Target, an acetyltransferase (GNAT) family protein from Pseudomonadota: MVQSAVMVENSQILYASEPELDVAEFRRVLVESGLGETRPVDDEARLRAMLSGANLVLTARLDVEGRPLIGVVRAVTDFSWVCYISELAVSQSAQGLGIGKGLMDEARRQLGPSVAISLISMPDAVGFYERIGMKRMAEAFWFSRKR

Starting design, a 94-residue minibinder: SAEEEAARIVAAFREQVAPIADIVDASDDAGEPLPEAEKAAQLSKLAELATQVKQTQAETKAKGDKSPATREYLDKLTQIAIKILALQIRLKNQ

Structure prediction before any mutation:
């Protein structure tokens, strides 16, 4: 019998903090997630500034050769009281693997129980956040970007 | 042209993966796992496609072309490989 490793499942999702995440990988996942429609994906300097200005950057990667990036959380936090998540991006190719929940779980583990997490959801993602147990908060306020 | 051939190859892979993705999506949406014989058939098709994508990636890398067009082509092949792997995992976890 031919031993075919191709049929053996050996993949898993690796979650990690990557403060030095490559801007090209970040851009690709933004585009592949659909968030690229609302992010400055053609402005490399802005994307670099976004990565360098965040102090919580979490990744999801497939544990296969090349360890391709399939999900990202980019957030700003004081690690003491609040965390704001600006992006939760999951590649559409990797849908159905629970990556969004896995990234949020990893963020909660790294931040601990004393830190509140907030975000502004895309309309079509509200159900996801509610399913993982986040509360809607009616008292949120926002100044839109002008540019 | 080389770019036209690359686009044709990517389209052909996507056309072969799409009906499998449709079947798995419909099964998950209904909450009804595929019958074991059908699951095995879809996994066999995915394994064959994964092998073909991997070989295409290797052949492309062996040419040594570092151009942006070749990089984009390899990226698209990687996205197809990720999709195939995700479908395999979803079917196996049913």
């Amino acid at each position: 019998m031919v031993q075919s490793a191709v049929m053996v499942e050996n993949s898993q999702i690796l979650y990690a903090s990557e403060p030095e995440l490559d801007v090209a990988e970040f851009r690709r996942v933004l585009v592949e997630s659909g968030l690229g429609e609302t992010r400055p994906v053609d402005d490399e300097a802005r994307l670099r500034a976004m990565l360098s200005g965040a102090n919580l950057v979490l990744t999801a990667r497939l544990d296969v050769e090349g360890r391709p990036l399939i999900g990202v959380v980019r957030a700003v936090t004081d690690f003491s009281w609040v965390c704001y998540i600006s992006e939760l991006a999951v590649s559409q190719s990797a849908q159905g693997l629970g990556i969004g929940k896995g990234l949020m779980d990893e963020a909660r583990r790294q931040l601990g129980p004393s830190v509140a997490i907030s975000l502004i959801s895309m309309p079509d993602a509200v159900g996801f956040y509610e399913r993982i147990g986040m509360k809607r908060m009616a008292e949120a306020f926002w100044f839109s970007r002008k540019r | 042209s080389a770019e036209e051939e690359a686009a044709r190859i990517v389209a052909a892979f996507r056309e072969q993966v799409a009906p499998i993705a449709d079947i798995v999506d419909a099964s998950d949406d209904a909450g009804e796992p595929l019958p074991e014989a059908e699951k095995a058939a879809q996994l066999s098709k995915l394994a064959e496609l994964a092998t073909q994508v991997k070989q295409t990636q290797a052949e492309t890398k062996a040419k040594g072309d570092k151009s942006p067009a070749t990089r984009e082509y390899l990226d698209k092949l990687t996205q197809i490989a990720i999709k195939i792997l995700a479908l395999q995992i979803r079917l196996k976890n049913q």

The site on the target is mostly loops: an N-terminal stretch from Gln3 to Ser11, a segment around Pro68, and another from Ser91 to Leu97. Strands contribute Leu62 and Ile70, while the charged Arg27, Arg28 and Glu32 are helical. The starting design meets the target through its third helix.

All structures and binding outcomes here are computed, not measured. Each mutant is made from, and compared with, the current lead, the best design so far.

## Ala86 to Leu

Problem: How does Ala86 to Leu look for binding?

Solution: Poor; predicted binding deteriorates sharply. Ala86, on binder helix 3, rests against target Leu97, whereas the leucine mutant cannot be placed reliably on the target. The larger side chain may not fit comfortably.

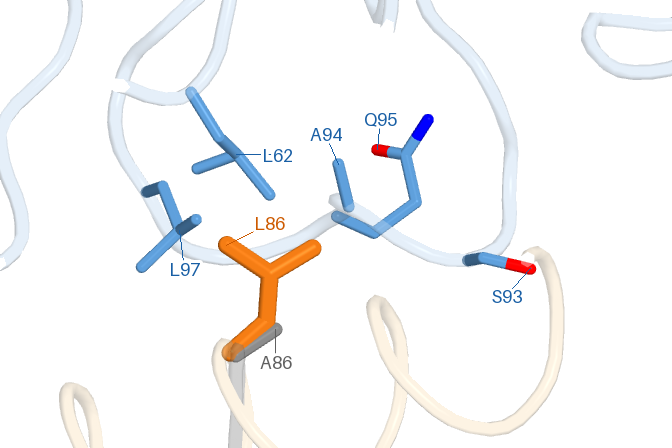
Ala86 (gray) to Leu (orange), overlaid on the earlier pose, with target Leu62, Ser93, Ala94 and Leu97 in blue. In every panel, a dashed line is a polar contact in that particular model; the text follows the consensus of the predictions, so the two can differ.

## Gln88 to Leu

Problem: Does Gln88 to Leu raise binding?

Solution: It doesn't; predicted binding is about flat. Neither side chain at this helix 3 position keeps a steady hold on the target. A salt bridge appears between binder Lys54 and target Glu65, without evident benefit.

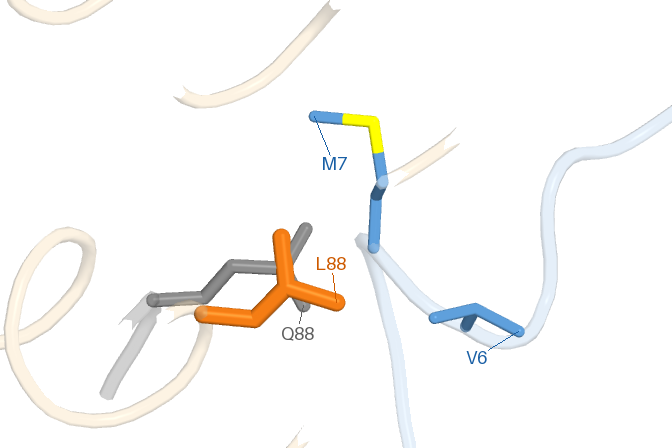
Gln88 to Leu, with target Val6 and Met7.

## Lys83 to Arg

Problem: Would dropping Lys83 to Arg from the panel mean missing a better binder?

Solution: No, it is predicted to bind about the same. Lys83 on helix 3 lies against target Ser93. Arginine keeps the positive charge but only grazes that serine, suggesting that close packing here matters little.

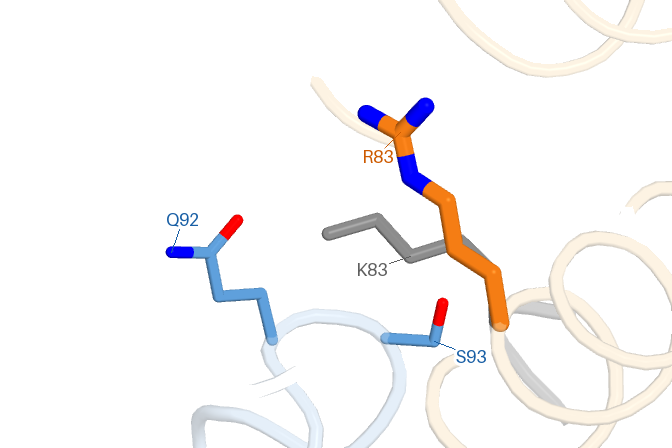
Lys83 to Arg, with target Gln92 and Ser93.

## Arg71 to Trp

Problem: Would Arg71 to Trp count as an affinity-maturing substitution?

Solution: No, it erodes predicted affinity. Arg71 on helix 3 has no persistent target contact, yet replacing its charged side chain with a bulky aromatic leaves the binder's placement uncertain. The contacts do not explain why.

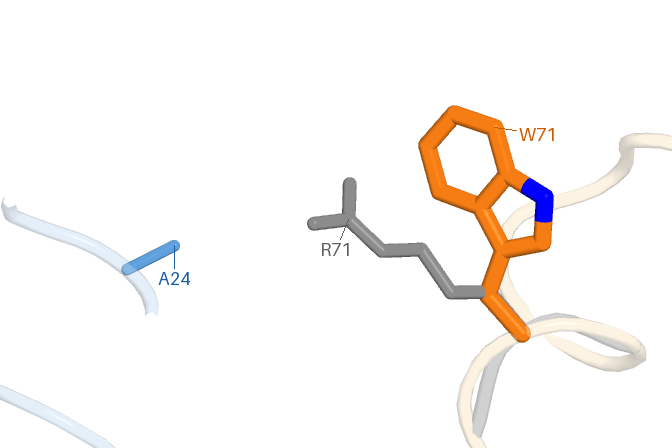
Arg71 to Trp, overlaid on the earlier pose, with target Ala24.

## Ala86 to Thr

Problem: Can I order Ala86 to Thr without worrying about losing binding?

Solution: Yes, binding is expected to improve, and this mutant becomes the current lead. Threonine keeps alanine's contact with target Leu97, adds Ala94 and hydrogen-bonds to the Ser93 backbone. A compact side chain with a hydroxyl seems to suit this loop where leucine does not. Elsewhere, binder Lys54 pairs with target Glu65, and binder Arg90 leaves target Gly96.

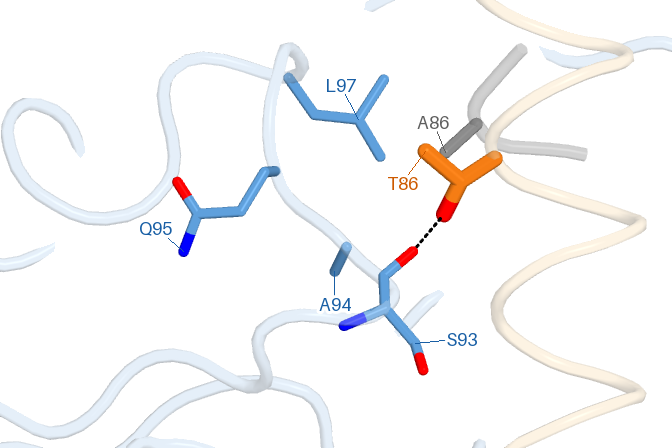
Ala86 to Thr, with target Ser93, Ala94 and Leu97.

## Ile82 to Tyr

Problem: How does Ile82 to Tyr look for binding?

Solution: Unfavorable; modelled binding falls steeply. Ile82 on helix 3 nestles among target Pro68, Ile70, Ser93 and Ala94. With tyrosine, no convincing complex emerges, probably because the ring is too large for this mostly nonpolar pocket.

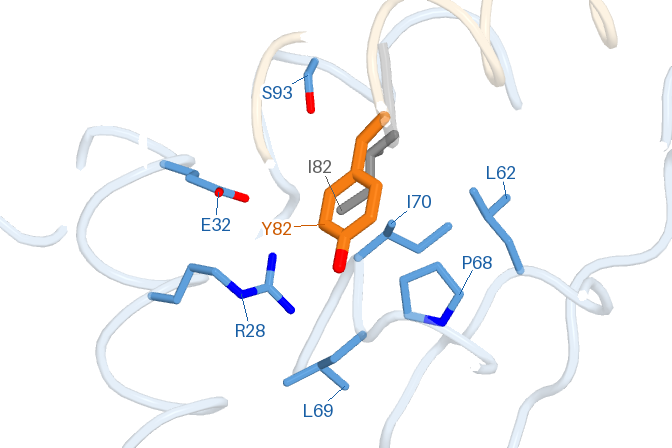
Ile82 to Tyr, with target Leu62, Pro68, Ile70 and Ser93.

## Ala81 to Phe

Problem: Does Ala81 to Phe raise binding?

Solution: It does, by a large predicted margin, and Phe81 joins Thr86 in the current lead. Ala81 on helix 3 has no lasting target contact, while the phenyl ring reaches target Val6. On binder helix 2, Ala50 now touches that valine and Thr51 hydrogen-bonds to its backbone; binder Ile82 also gains target Leu62. The ring plausibly helps settle the target's N-terminal stretch against both helices.

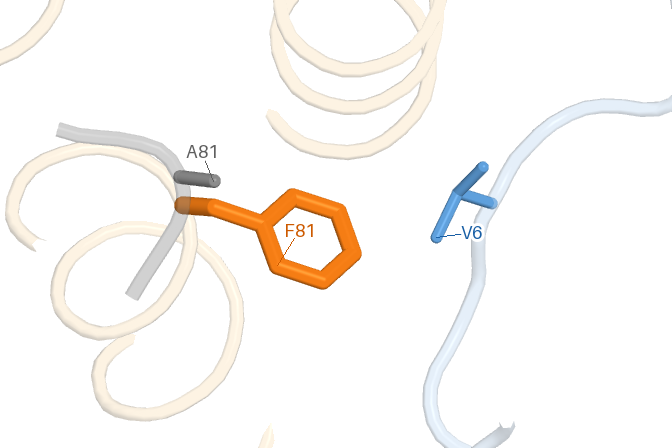
Ala81 to Phe, with target Val6.

## Gln79 to Glu

Problem: Would leaving Gln79 to Glu off the panel mean missing a better binder?

Solution: Yes, keep it; it is predicted to bind better, and Glu79 enters the current lead. Gln79 on helix 3 touches target Glu32 and makes a backbone hydrogen bond to Ser93. Glutamate retains both, adding a salt bridge to target Arg28 and hydrogen bonds to Ser91 and Ser93. These apparently outweigh repulsion from Glu32. Binder Lys92 also picks up target Val8.

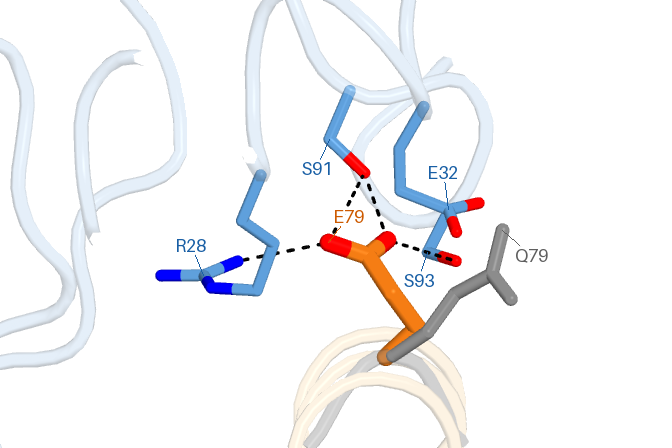
Gln79 to Glu, with target Arg28, Glu32, Ser91 and Ser93.

## Thr51 to Glu

Problem: Would Thr51 to Glu be considered affinity-maturing?

Solution: No, computed affinity stays roughly level. Thr51 on helix 2 hydrogen-bonds to the target backbone at Ser4 and Val6. Glutamate bonds to Ser4 and lies against Ser4 and Ala5, but gives up the Val6 bond, seemingly an even trade.

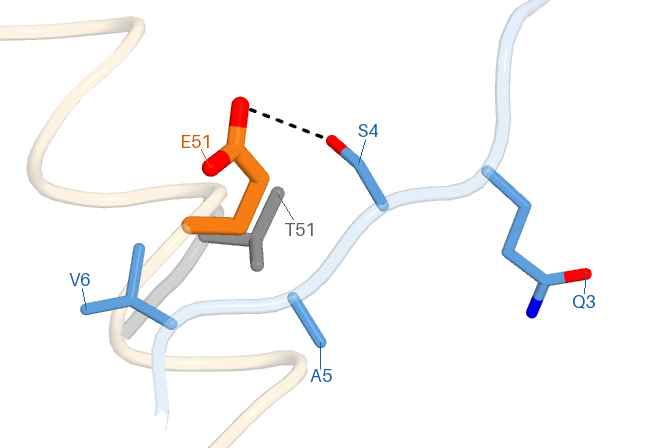
Thr51 to Glu, with target Ser4, Ala5 and Val6.

## Ile82 to Trp

Problem: Can I order Ile82 to Trp without risking binding?

Solution: No, binding is expected to drop heavily. Isoleucine fits among target Leu62, Pro68, Ile70, Ser93 and Ala94, but the tryptophan mutant finds no dependable binding position. Its double ring probably overfills the pocket.

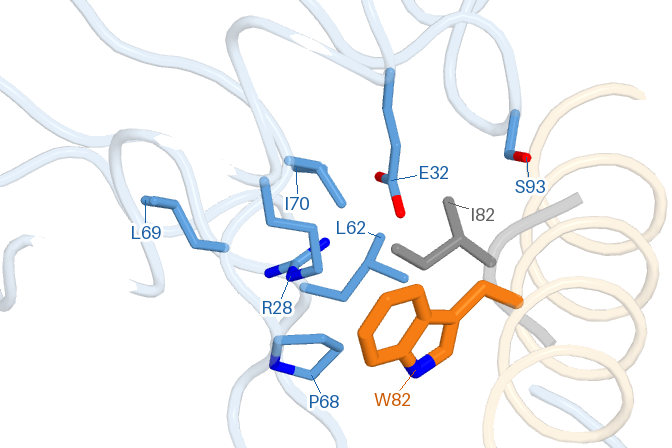
Ile82 to Trp, with target Leu62, Pro68, Ile70 and Ser93.

## Ile89 to Gln

Problem: How does Ile89 to Gln look for binding?

Solution: Poor; predicted binding is far weaker. Ile89, late in helix 3, sits against target Val8, Ser11 and Leu97. With glutamine, the binder adopts a different pose, and the residue merely brushes target Asn10, Gly96 and Leu97. A polar amide likely cannot replace the hydrophobic link between two target loops.

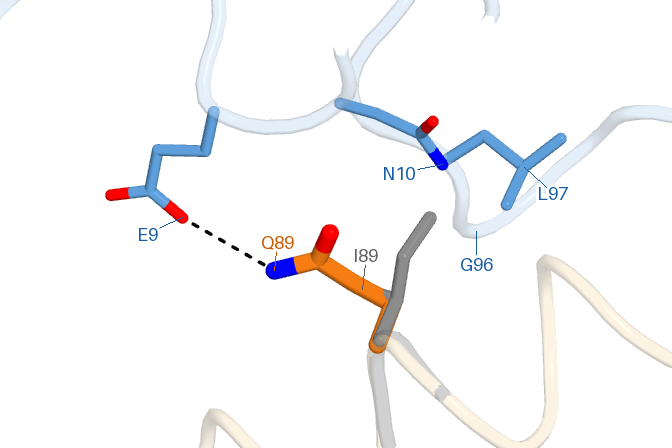
Ile89 to Gln, with the earlier binder overlaid on the new pose beside target Glu9, Asn10, Gly96 and Leu97.

## Gln88 to Leu in the current lead

Problem: Does Gln88 to Leu raise binding with Glu79, Phe81 and Thr86 in place?

Solution: It doesn't; it greatly lowers predicted binding. Gln88 now hydrogen-bonds to the target backbone at Val6 and Val8 and touches Met7 and Val8. Leucine's side chain cannot form those bonds and keeps no stable contact. Binder Leu43 also loses target Met7, and Glu79 loses its bonds to target Arg28 and Ser91. A previously neutral substitution appears costly once glutamine has partners.

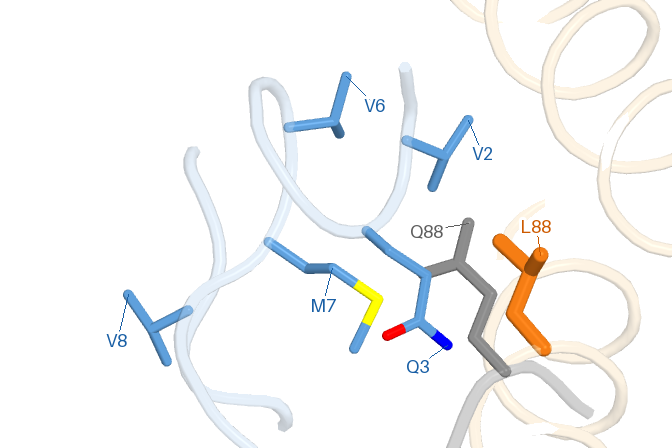
Gln88 to Leu, with target Val6, Met7 and Val8.

## Ile82 to Val

Problem: If I drop Ile82 to Val from the panel, do I miss a better binder?

Solution: No, modelled binding is about the same, so Ile82 stays. Valine is one carbon smaller yet still meets target Leu62, Pro68, Ile70, Ser93 and Ala94. The pocket seems to accept either branched aliphatic residue.

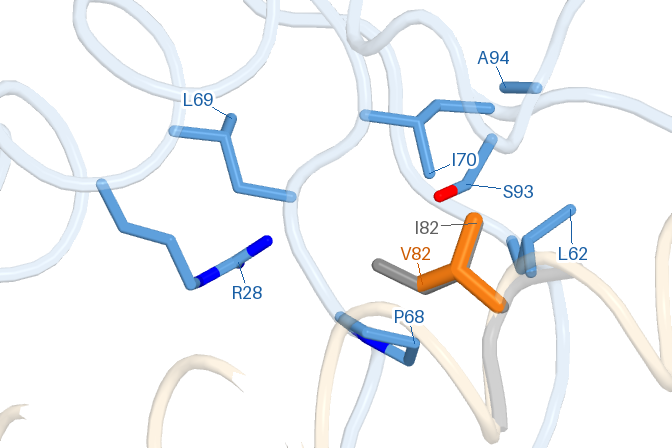
Ile82 to Val, with target Leu62, Pro68, Ile70, Ser93 and Ala94.

## Lys54 to Arg

Problem: Would Lys54 to Arg mature affinity?

Solution: No, predicted affinity hardly moves. Lys54 on helix 2 forms a salt bridge with target Glu65, whereas arginine hydrogen-bonds to that residue's backbone. Binder Lys92 also slips off target Val8. One polar link may simply stand in for another.

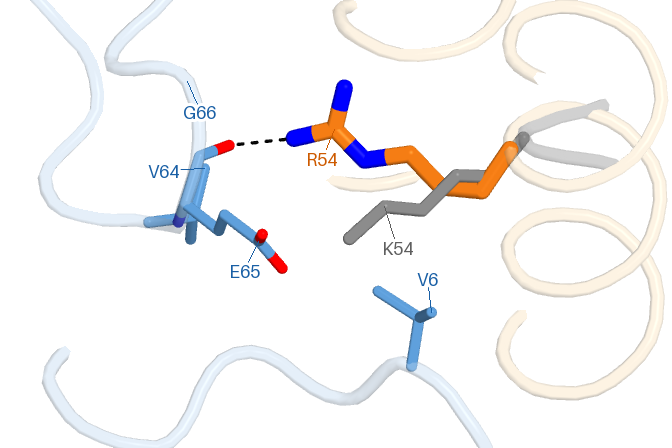
Lys54 to Arg, with target Val64, Glu65 and Gly66.

## Ile82 to Phe

Problem: Can I order Ile82 to Phe without worrying about losing binding?

Solution: No, a large loss is predicted. Isoleucine's fit around target Leu62, Pro68 and Ile70 gives way to an uncertain pose. Phenylalanine is wholly nonpolar, so size and shape are the likely difficulty for all three aromatics.

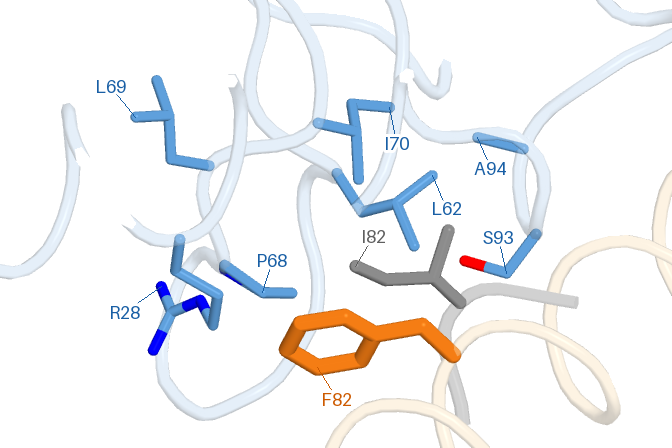
Ile82 to Phe, with target Leu62, Pro68, Ile70 and Ala94.

## Thr86 to Leu

Problem: How does Thr86 to Leu look for binding?

Solution: Poor; computed binding deteriorates greatly. Leucine keeps target Ala94 and Leu97 and touches Leu62 and Ser93, but forfeits threonine's hydrogen bond to the Ser93 backbone. Binder Glu72 loses its salt bridge to target Arg27, Glu79 its backbone bond to Ser93, and Ile82 its contact with Leu62. The added bulk may nudge helix 3 out of place.

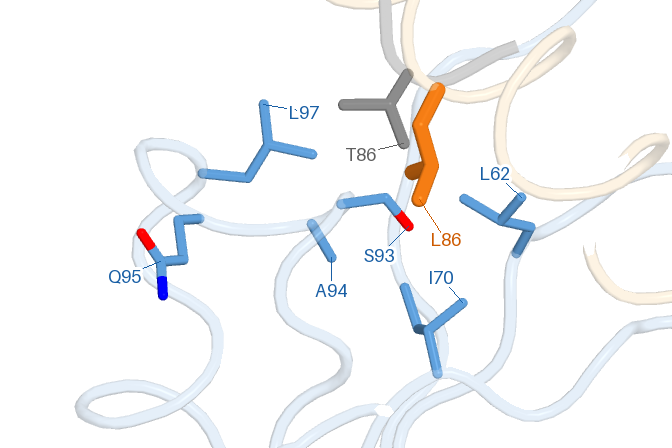
Thr86 to Leu, with target Leu62, Ser93, Ala94 and Leu97.

## Glu79 to Asn

Problem: Does Glu79 to Asn raise binding?

Solution: It doesn't; predicted binding is essentially unchanged, and Glu79 stays. Asparagine replaces the salt bridge to target Arg28 with a hydrogen bond. It loses the side-chain bonds to target Ser91 and Ser93 but removes the like charge beside Glu32, which may compensate.

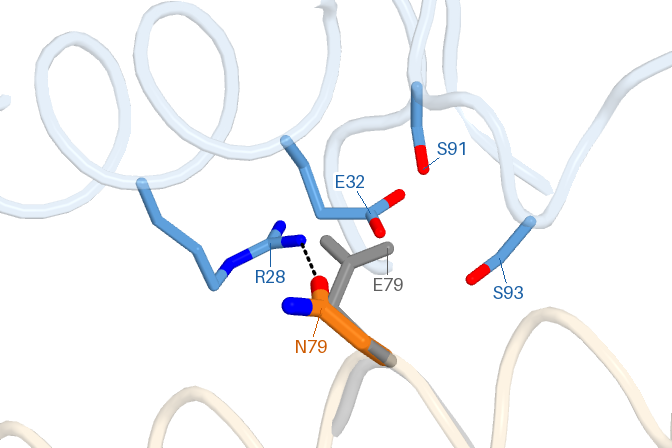
Glu79 to Asn, with target Arg28, Glu32, Ser91 and Ser93.

## Glu79 to Phe

Problem: Would dropping Glu79 to Phe mean missing a better binder?

Solution: No, drop it; predicted binding declines severely. The ring lies against target Glu32, Gln92 and Ser93, but the bonds to Arg28, Ser91 and Ser93 vanish. Binder Glu72 also loses target Arg27, and Ile82 loses target Leu62. Packing alone seems inadequate on this polar patch.

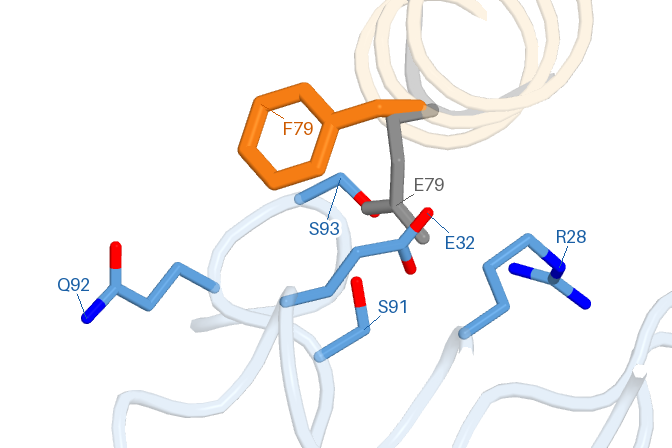
Glu79 to Phe, with target Arg28, Glu32, Gln92 and Ser93.

## The resulting design

The best design overall combines Ala86 to Thr, Ala81 to Phe and Gln79 to Glu. It has a confidently modelled interface and is predicted to bind far better than the start.

Final sequence: SAEEEAARIVAAFREQVAPIADIVDASDDAGEPLPEAEKAAQLSKLAELATQVKQTQAETKAKGDKSPATREYLDKLTEIFIKILTLQIRLKNQ

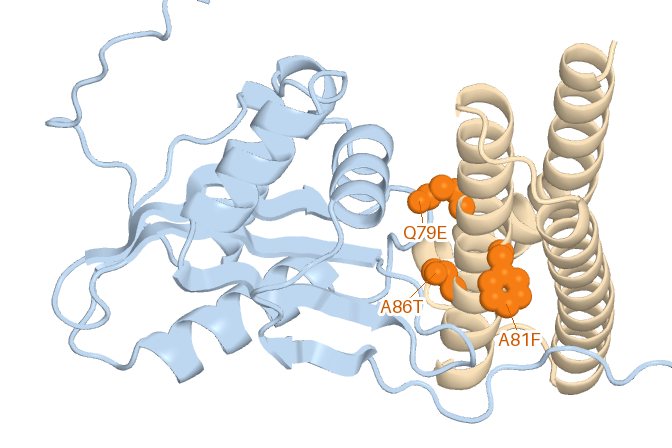
The whole final complex, with the target pale blue, the binder pale orange and the substituted side chains as orange spheres.

## What the target wants

The predictions favor an interface carried by binder helix 3, with support from helix 2. Its nonpolar contacts call for phenylalanine at 81 against target Val6, isoleucine or valine at 82 in the pocket by Leu62 and Ile70, and isoleucine at 89 between Val8 and Leu97.

They also favor polar residues where the target offers partners: threonine at 86 for the Ser93 backbone, glutamine at 88 for the Val6 and Val8 backbone, and glutamate or asparagine at 79 for Arg28. Binder positions 51, 54 and 83 tolerate the substitutions tried, without gain.

The models argue against aromatics at 82, leucine at 86, phenylalanine at 79, glutamine at 89, tryptophan at 71, and leucine at 88 once that position engages the target's backbone.